Interviewer: The surface this nanobody covers is a loop and its neighbouring helices on the co-chaperone YbbN from Micrococcales.

The target sequence is: MEELLKVAAANGVTGSIGDAPAEGEDAEPAPLPPLHQAAVDAIEAGDYAGAIAAYKQALLEQPADADAKAGLAQVELMARLDKLSAAEAESLRDLAAKEPDNVQAQLTVADLDVSGGHIDDAFKRIITFIGRNFGPERETARVRLLELFEVVGTQDERVAKARQGLARVLF

The starting binder is: QVQLVESGGGLVQAGGSLRLSCAASGFTVSTENMAWYRQAPGKEREWVAAIRVVGDETKYADSVKGRFTISRDNAKNTVYLQMNSLKPEDTAVYYCYVYIDDAYWGQGTQVTVSA

This is the structural model for those sequences.
Amino acid sequence: MEELLKVAAANGVTGSIGDAPAEGEDAEPAPLPPLHQAAVDAIEAGDYAGAIAAYKQALLEQPADADAKAGLAQVELMARLDKLSAAEAESLRDLAAKEPDNVQAQLTVADLDVSGGHIDDAFKRIITFIGRNFGPERETARVRLLELFEVVGTQDERVAKARQGLARVLF
Amino acid sequence: QVQLVESGGGLVQAGGSLRLSCAASGFTVSTENMAWYRQAPGKEREWVAAIRVVGDETKYADSVKGRFTISRDNAKNTVYLQMNSLKPEDTAVYYCYVYIDDAYWGQGTQVTVSA
């Protein structure tokens, strides 16, 4: 949770700053667009559904809003993990170790690894699943990996490395 | 080192049959999911069939379902693709595939199905 919040803050919504910047404050960053600010406020209040709604509305209004796309992926990850107890998370790590071809176990552990800052481990886990498996479960894993690329940041060197690894198992 | 060596390709008339073999070394075929892919001229490589470790579950692409059968012989460390009712559309280079710590491919074996 703490690492995910740091990633969200580091990737903060820097989308197009409108024509009306903050008044004369040289030291202050430009204000977030209203829907991005609403999403951030909702996350701080623990209202993940509200944050998701705000980012989805931002994307409806501007489909190419890269910051909203990244923010949506981050808050959806938070929402998925918010539903897990510590005991459930431990049980899923055990299951993933015993069942390398269990897609839901592998993807949930990858979510936990991203939230814990273990980015390369998360990506390697999903890429290994993709390389080992075929059919609809493979597509499910590929989609989740691309979503987690958005969480981490598409300019991150670990994402670039993982895209190369993904390419070797997609053909 | 992991190696996959395909054999058994050739020229066959439509409606005929071929059996491809993939001799594996550097790992045990019974402990890994194994697959066959193919690449026709001018097309992207496509998945054909797979056999999983768990329960020897087999899976097939829709285009070959009912005509092709993947199997393995653990004593020979070999995976097979039995291809029946062959069509000209099955003409391709066929590749054996495994993922362990990375993706590994064989050199491929040419299958040509004449009308």
């Amino acid at each position: 949770m703490e690492e995910l919040l740091k990633v969200a803050a580091a990737n903060g919504v820097t989308g197009s700053i409108g024509d009306a910047p903050a008044e004369g404050e040289d030291a202050e960053p430009a204000p977030l667009p209203p829907l991005h600010q609403a999403a951030v406020d909702a996350i701080e209040a623990g209202d993940y559904a509200g944050a998701i709604a705000a980012y989805k509305q931002a994307l409806l209004e501007q489909p190419a809003d890269a910051d909203a796309k990244a923010g949506l992926a981050q808050v959806e990850l938070m929402a998925r993990l918010d539903k897990l107890s510590a005991a459930e998370a431990e049980s899923l790590r055990d299951l993933a170790a015993k069942e390398p071809d269990n897609v839901q176990a592998q993807l949930t552990v990858a979510d936990l690894d991203v939230s814990g800052g273990h980015i390369d481990d998360a990506f390697k886990r999903i890429i290994t699943f993709i390389g080992r498996n075929f059919g609809p479960e493979r597509e499910t894993a590929r989609v989740r990996l691309l979503e987690l690329f958005e969480v981490v940041g598409t300019q991150d060197e670990r994402v670039a490395k993982a895209r190369q690894g993904l390419a070797r198992v997609l053909f | 080192q992991v190696q996959l060596v395909e054999s058994g390709g050739g020229l066959v008339q439509a409606g005929g049959s071929l059996r491809l073999s993939c001799a594996a070394s550097g790992f045990t075929v019974s402990t890994e999911n194994m697959a066959w892919y193919r690449q026709a001229p001018g097309k992207e490589r496509e998945w054909v069939a797979a056999i999983r470790v768990v329960g020897d579950e087999t899976k097939y692409a829709d285009s070959v379902k009912g005509r092709f059968t993947i199997s393995r012989d653990n004593a020979k460390n070999t995976v097979y693709l039995q291809m029946n009712s062959l069509k000209p559309e099955d003409t391709a280079v066929y590749y054996c595939y495994v993922y362990i710590d990375d993706a590994y491919w064989g050199q491929g074996t040419q299958v040509t199905v004449s009308a």

How do they meet?

Designer: Every structure and outcome here is a model's prediction, plausible but unmeasured. Numbering runs sequentially along each chain, without an antibody scheme.

Binder A35, Y37, W47, A50 and Y97 surround the target's loop residue F134. Binder Y99, in CDR3, lies against target T128, G131, R132 and V169. Binder E32 and D102 form salt bridges with target R132 and R168, respectively.

Interviewer: Does the first step, N33Y/A50V/Y97P/Y99F, give better affinity than this baseline?

Designer: No, much poorer predicted affinity. Binder N33 normally hydrogen-bonds to target D101 and the R132 backbone, and binder Y97 to the target's G131 backbone. The variant has no reliable placement. Proline cannot supply that tyrosine's bond, though any of the edits could contribute.

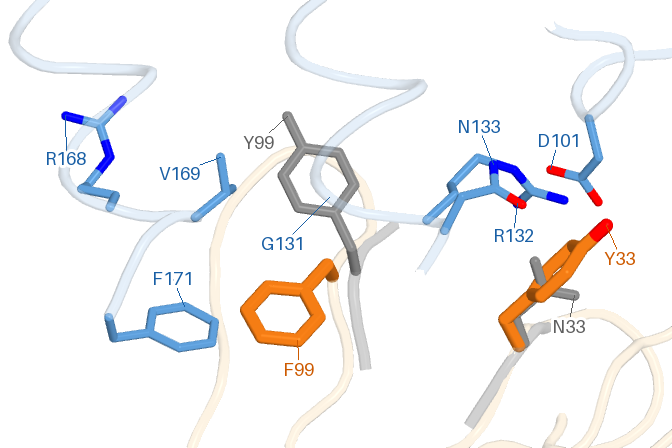
Binder Y99F and N33Y are overlaid on the earlier pose, with old side chains gray, new ones orange, and target residues including D101, R132 and V169 blue. Here and below, any dashes link polar atoms that lie close in one sampled model; some don't hold up in repeat predictions, and the text doesn't count them.

Interviewer: Is Y99E/D102N worse at binding than the baseline?

Designer: Yes, far worse in the model, which cannot place it with confidence. Glutamate puts charge where the binder's ring rests on the target helices, and asparagine removes the charge paired with target R168. Either could hurt.

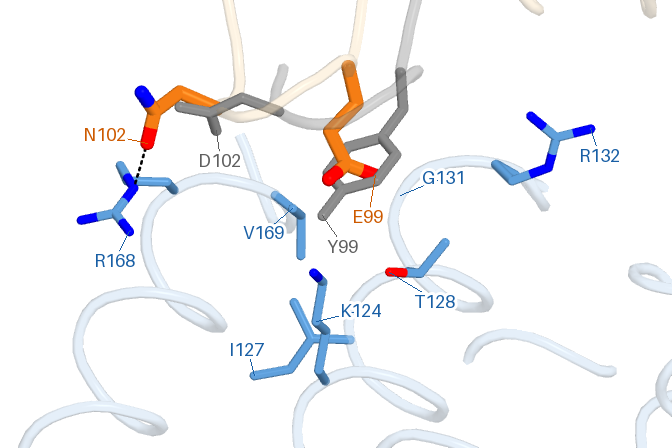
Binder Y99E and D102N appear with target T128, G131, R168 and V169.

Interviewer: Would dropping R52F/G55D mean missing a better binder?

Designer: Yes, it is predicted to bind better, and becomes the baseline. In CDR2, R52 only grazes target D101, N133 and E137, whereas phenylalanine settles against target N133 and F134. Binder position 55 makes no lasting contact either way, and Y99 loses its contact with target R132. Aromatic packing on the loop plausibly explains the gain, but neither edit is tested alone.

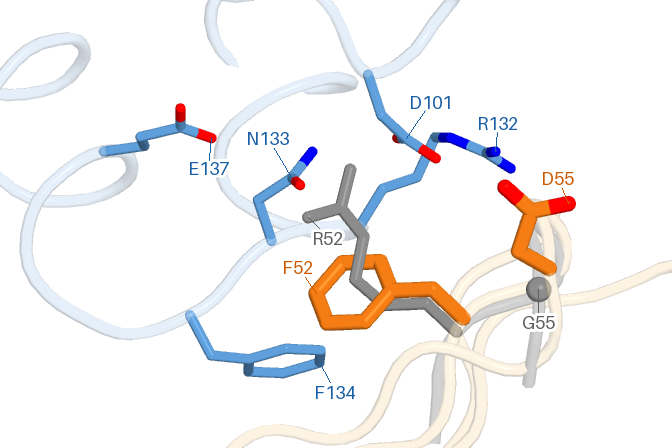
Binder R52F and G55D appear with target N133, F134 and E137.

Interviewer: Does N33D/A50V/F52R/Y99S improve affinity?

Designer: No, computed affinity falls sharply, and no clear pose emerges. The binder gives up the rings at 52 and 99, and its new aspartate might repel target D101.

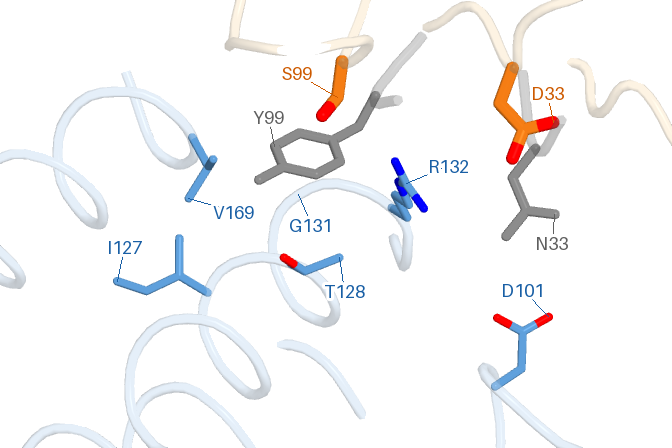
Binder Y99S and N33D appear with target D101, T128 and R132.

Interviewer: Is A35F/F52S a worse binder?

Designer: Yes, it is expected to be much worse. Binder A35 and F52 both touch target F134 in the baseline, while the variant's position is uncertain. A ring at 35 may crowd that residue, and serine at 52 would cover less of it.

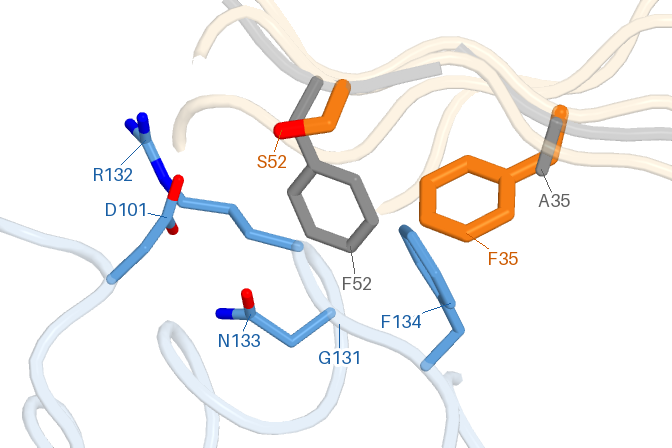
Binder A35F and F52S appear with target N133 and F134.

Interviewer: I'm tempted to drop Y99P. Would I miss a better binder?

Designer: No, drop it; predicted binding declines steeply. This edit alone leaves no dependable pose. Proline removes the ring lying on target T128, G131 and V169, and may also distort the CDR3 backbone.

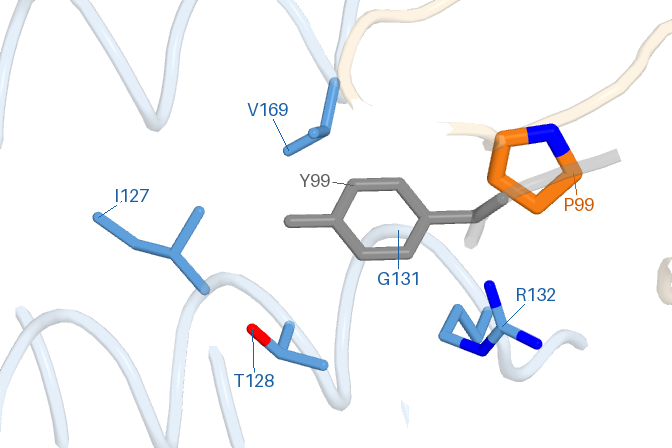
Binder Y99P appears with target T128, G131 and V169.

Interviewer: Does F52Y/Y97H/Y99F/A103Y give better affinity?

Designer: No, far poorer modelled affinity, with no trustworthy arrangement. The aromatic swaps look mild, but histidine may not reach the target's G131 backbone as binder Y97 does. Tyrosine also adds considerable bulk at 103, where alanine just brushes target R168. These possibilities cannot be separated.

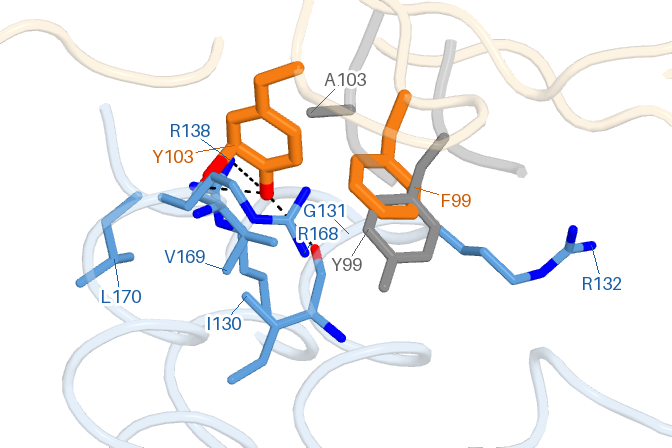
Binder Y99F and A103Y appear with target G131, R168 and V169.

Interviewer: Is Y99T worse than the baseline?

Designer: Yes, much worse by prediction, and its contacts cannot be assigned. Threonine keeps a hydroxyl, but is probably too short to stretch across target T128, G131 and V169.

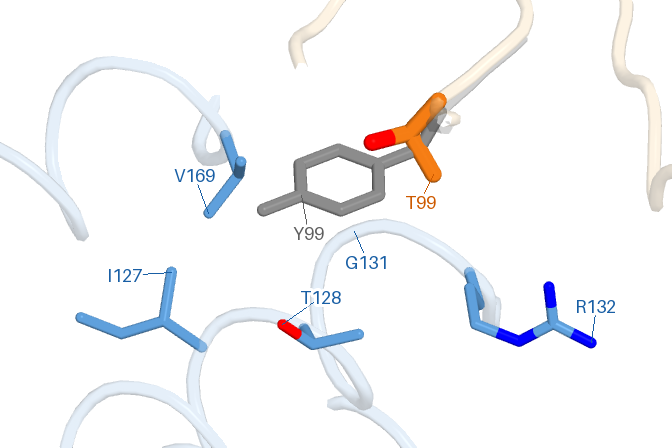
Binder Y99T is overlaid on the earlier pose beside target T128, G131 and V169.

Interviewer: Would skipping F52R/V54E/Y99D/D102E cost us a better binder?

Designer: No, computed binding is far weaker, without a settled pose. Binder V54 has no regular contact to lose, and D102E keeps the charge facing target R168. I suspect the exchange of packing rings for charges at 52 and 99, though this step cannot establish that.

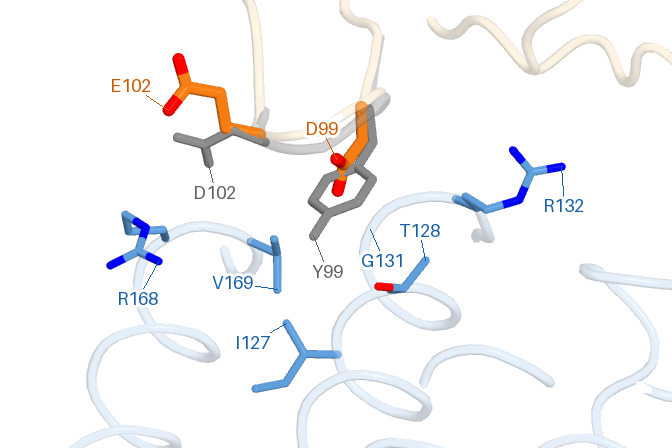
Binder Y99D and D102E are overlaid on the earlier pose beside target T128, R168 and V169.

Interviewer: Does N33G/Y99M raise affinity?

Designer: No, predicted affinity drops greatly, and the placement is unresolved. Glycine removes the binder side chain that bonds to target D101 and R132, while methionine replaces a rigid ring on the helices with a flexible chain.

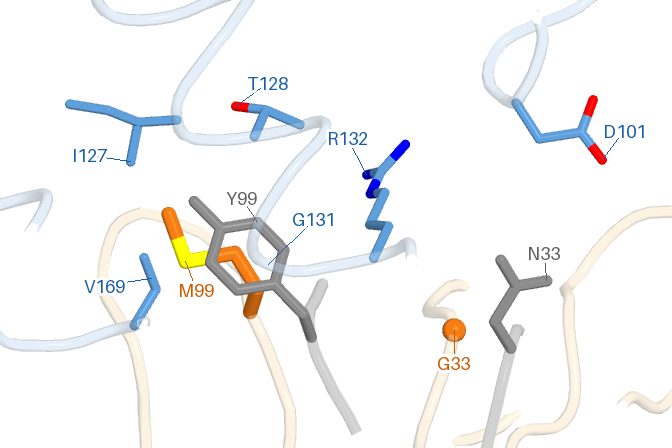
Binder Y99M and N33G appear with target D101, R132 and V169.

Interviewer: Is A103V worse at binding?

Designer: No, it's better in the model, and joins the baseline. This CDR3 alanine hardly reaches target R168, whereas valine rests against target V169. A modest increase in hydrophobic bulk seems to suit that nonpolar side chain.

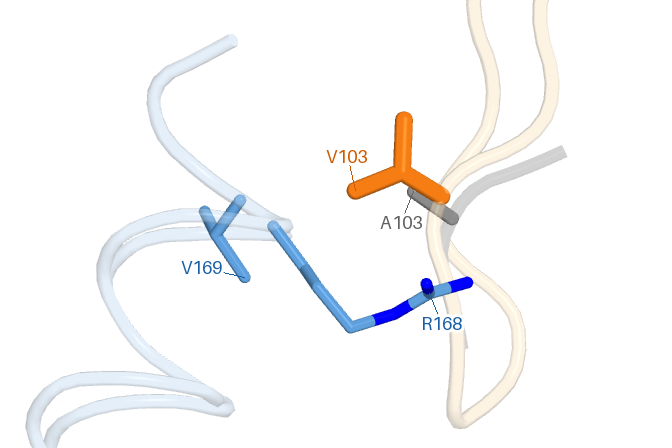
Binder A103V appears with target R168 and V169.

Interviewer: Would leaving out E32P/N33R/A35L/Y99E mean missing an improvement?

Designer: No, expected binding is much weaker, with no convincing pose. Binder E32 by now only skims target R132. The other edits, however, alter N33's hydrogen bonding, enlarge the residue beside target F134, and put charge in place of Y99's ring, so several causes are plausible.

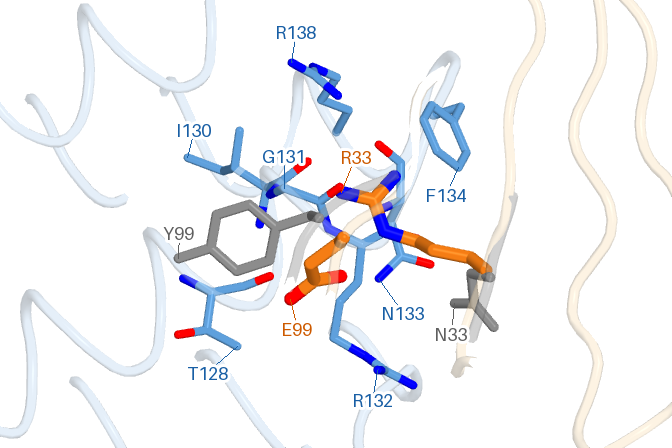
Binder N33R and Y99E are overlaid on the earlier pose beside target T128, R132 and F134.

Interviewer: Does Y99N give better affinity than the baseline has?

Designer: No, far poorer predicted affinity. Asparagine still touches target G131 but loses T128 and V169, and the salt bridge from binder D102 to target R168 disappears too. A short polar side chain apparently cannot span this patch.

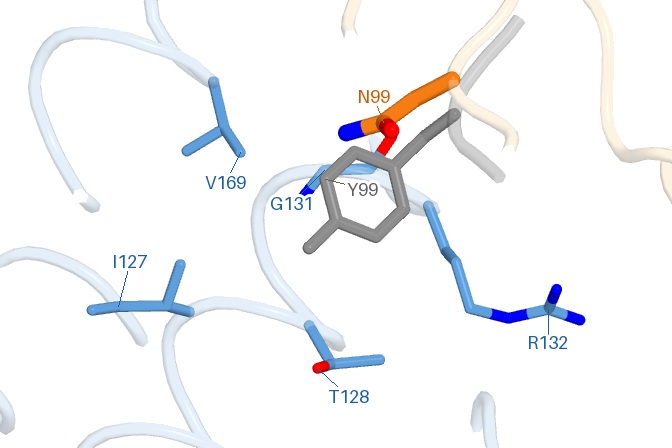
Binder Y99N appears with target T128, G131 and V169.

Interviewer: Is Y99M alone a worse binder?

Designer: Yes, it is computed to be worse, though less severely. Methionine keeps target T128, G131 and V169 and adds R132. Binder E32 regains its salt bridge to target R132, while binder W47 loses touch with target G135. Those contacts don't readily explain the decline; perhaps a flat ring fits better than a flexible chain.

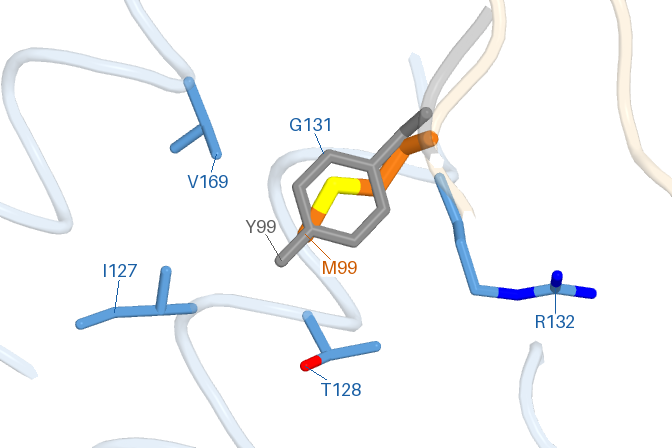
Binder Y99M appears with target T128, G131, R132 and V169.

Interviewer: If I drop N33T/A35M/F52E/D102S, do I miss a better binder?

Designer: No, modelled binding falls a long way, and the pose is uncertain. The edits change the packing around target F134 at both 35 and 52, shorten the binder's reach toward target D101, and remove the charge facing target R168. None can be singled out.

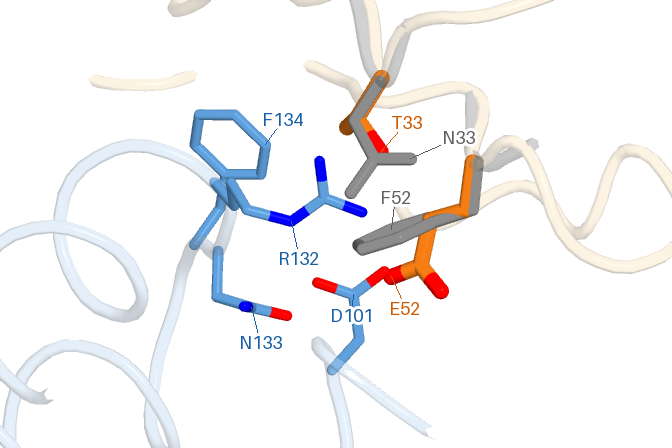
Binder F52E and N33T are overlaid on the earlier pose beside target D101, R132 and F134.

Interviewer: Does F52W/Y97W/Y99N/D102N improve affinity?

Designer: No, predicted affinity is much poorer, with no reliable geometry. Y99N is already damaging alone. The tryptophans might additionally crowd target F134, and binder N102 cannot form a salt bridge with target R168.

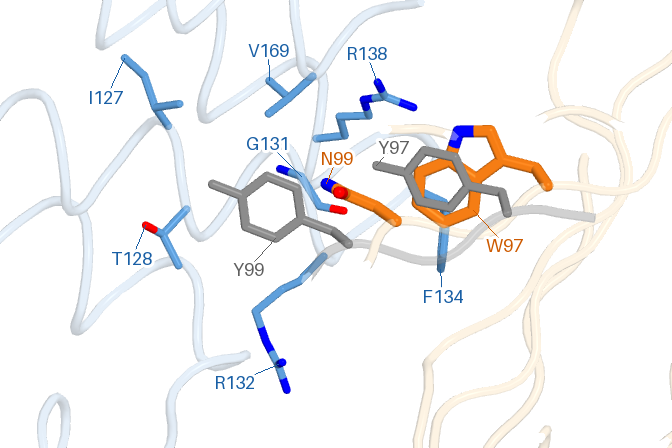
Binder Y99N and Y97W appear with target G131, F134 and V169.

Interviewer: Is E32A/I100L/D101G/D102E worse than the baseline?

Designer: No, it's predicted to be better, and all of these edits carry forward. Binder E32's faint contact with target R132 goes, as does the salt bridge from binder 102 to target R168. Binder positions 100 and 101 have no persistent contact just before or after the change. The contacts don't explain the gain, although glycine might let CDR3 adopt a more comfortable shape.

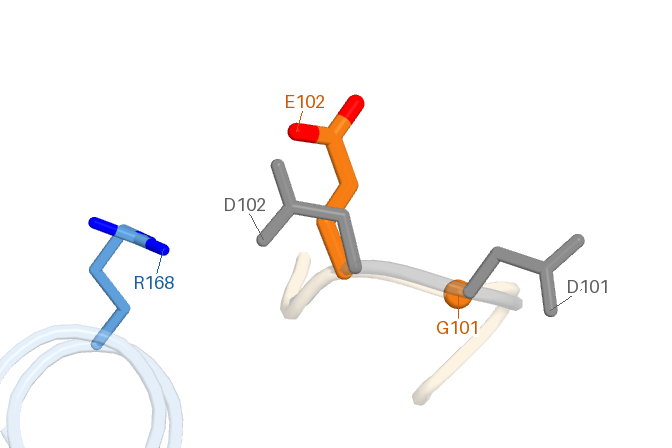
Binder D102E and D101G appear with target R168.

Interviewer: Would dropping F52Y/Y97M lose a better binder?

Designer: No, drop it; computed binding declines. Binder Y52 keeps phenylalanine's contacts with target D101 and F134 and adds packing and a hydrogen bond to N133. Binder Y99 also regains target R132. But M97, while still touching target F134, loses tyrosine's hydrogen bonds to the target's G131 backbone and R138. That loss plausibly outweighs the gains.

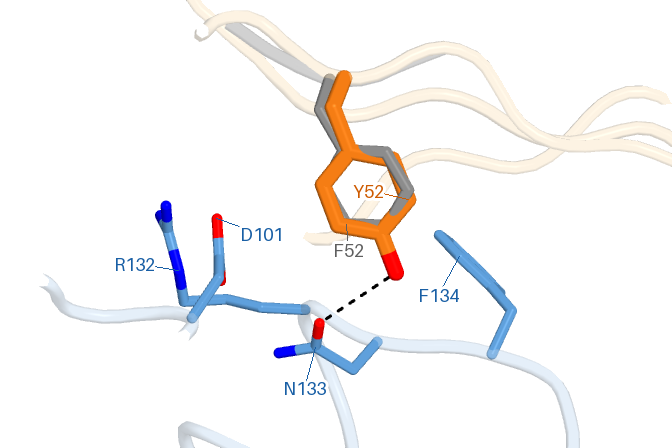
Binder F52Y appears with target D101, N133 and F134.

Interviewer: Which design comes out best overall?

Designer: The one carrying E32A/R52F/G55D/I100L/D101G/D102E/A103V. It is predicted to bind far better than the start, with a confidently modelled interface.

Its sequence is: QVQLVESGGGLVQAGGSLRLSCAASGFTVSTANMAWYRQAPGKEREWVAAIFVVDDETKYADSVKGRFTISRDNAKNTVYLQMNSLKPEDTAVYYCYVYLGEVYWGQGTQVTVSA

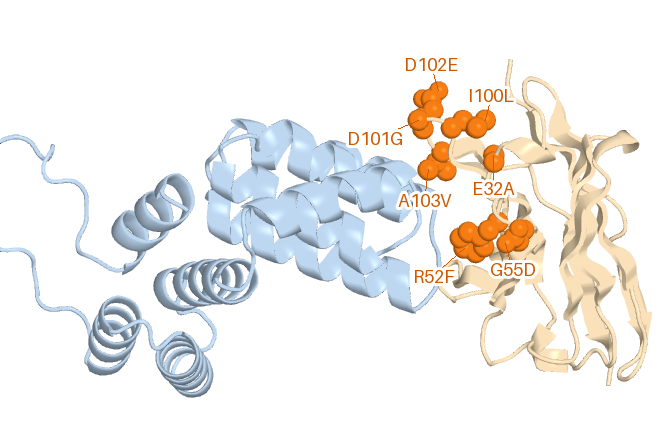
The final complex shows the target in pale blue and the binder in pale orange, with side chains that differ from the start as orange spheres.

Interviewer: What does this target want from a binder?

Designer: The predictions favor enclosing target F134 with small binder residues at 35 and 50 and aromatics at 37, 47, 52 and 97. Polar contacts surround that cluster: binder N33 bonds to target D101 and the R132 backbone, binder Y97 to the target's G131 backbone, and binder Y37 and Y97 to target R138. Binder K59 pairs with target E137. These preferences rest on modelled contacts and combined edits, so they are tentative.

The single edits speak more clearly. On the helices, the predictions favor tyrosine at binder 99, spanning target T128, G131 and V169, and valine over alanine at binder 103. The starting salt bridges to target R132 and R168 appear dispensable. What the predictions argue against is a short side chain or proline at 99 and, less certainly, charge at 52 or 99, bulk at 35, or losing the hydrogen bonds from 33 and 97.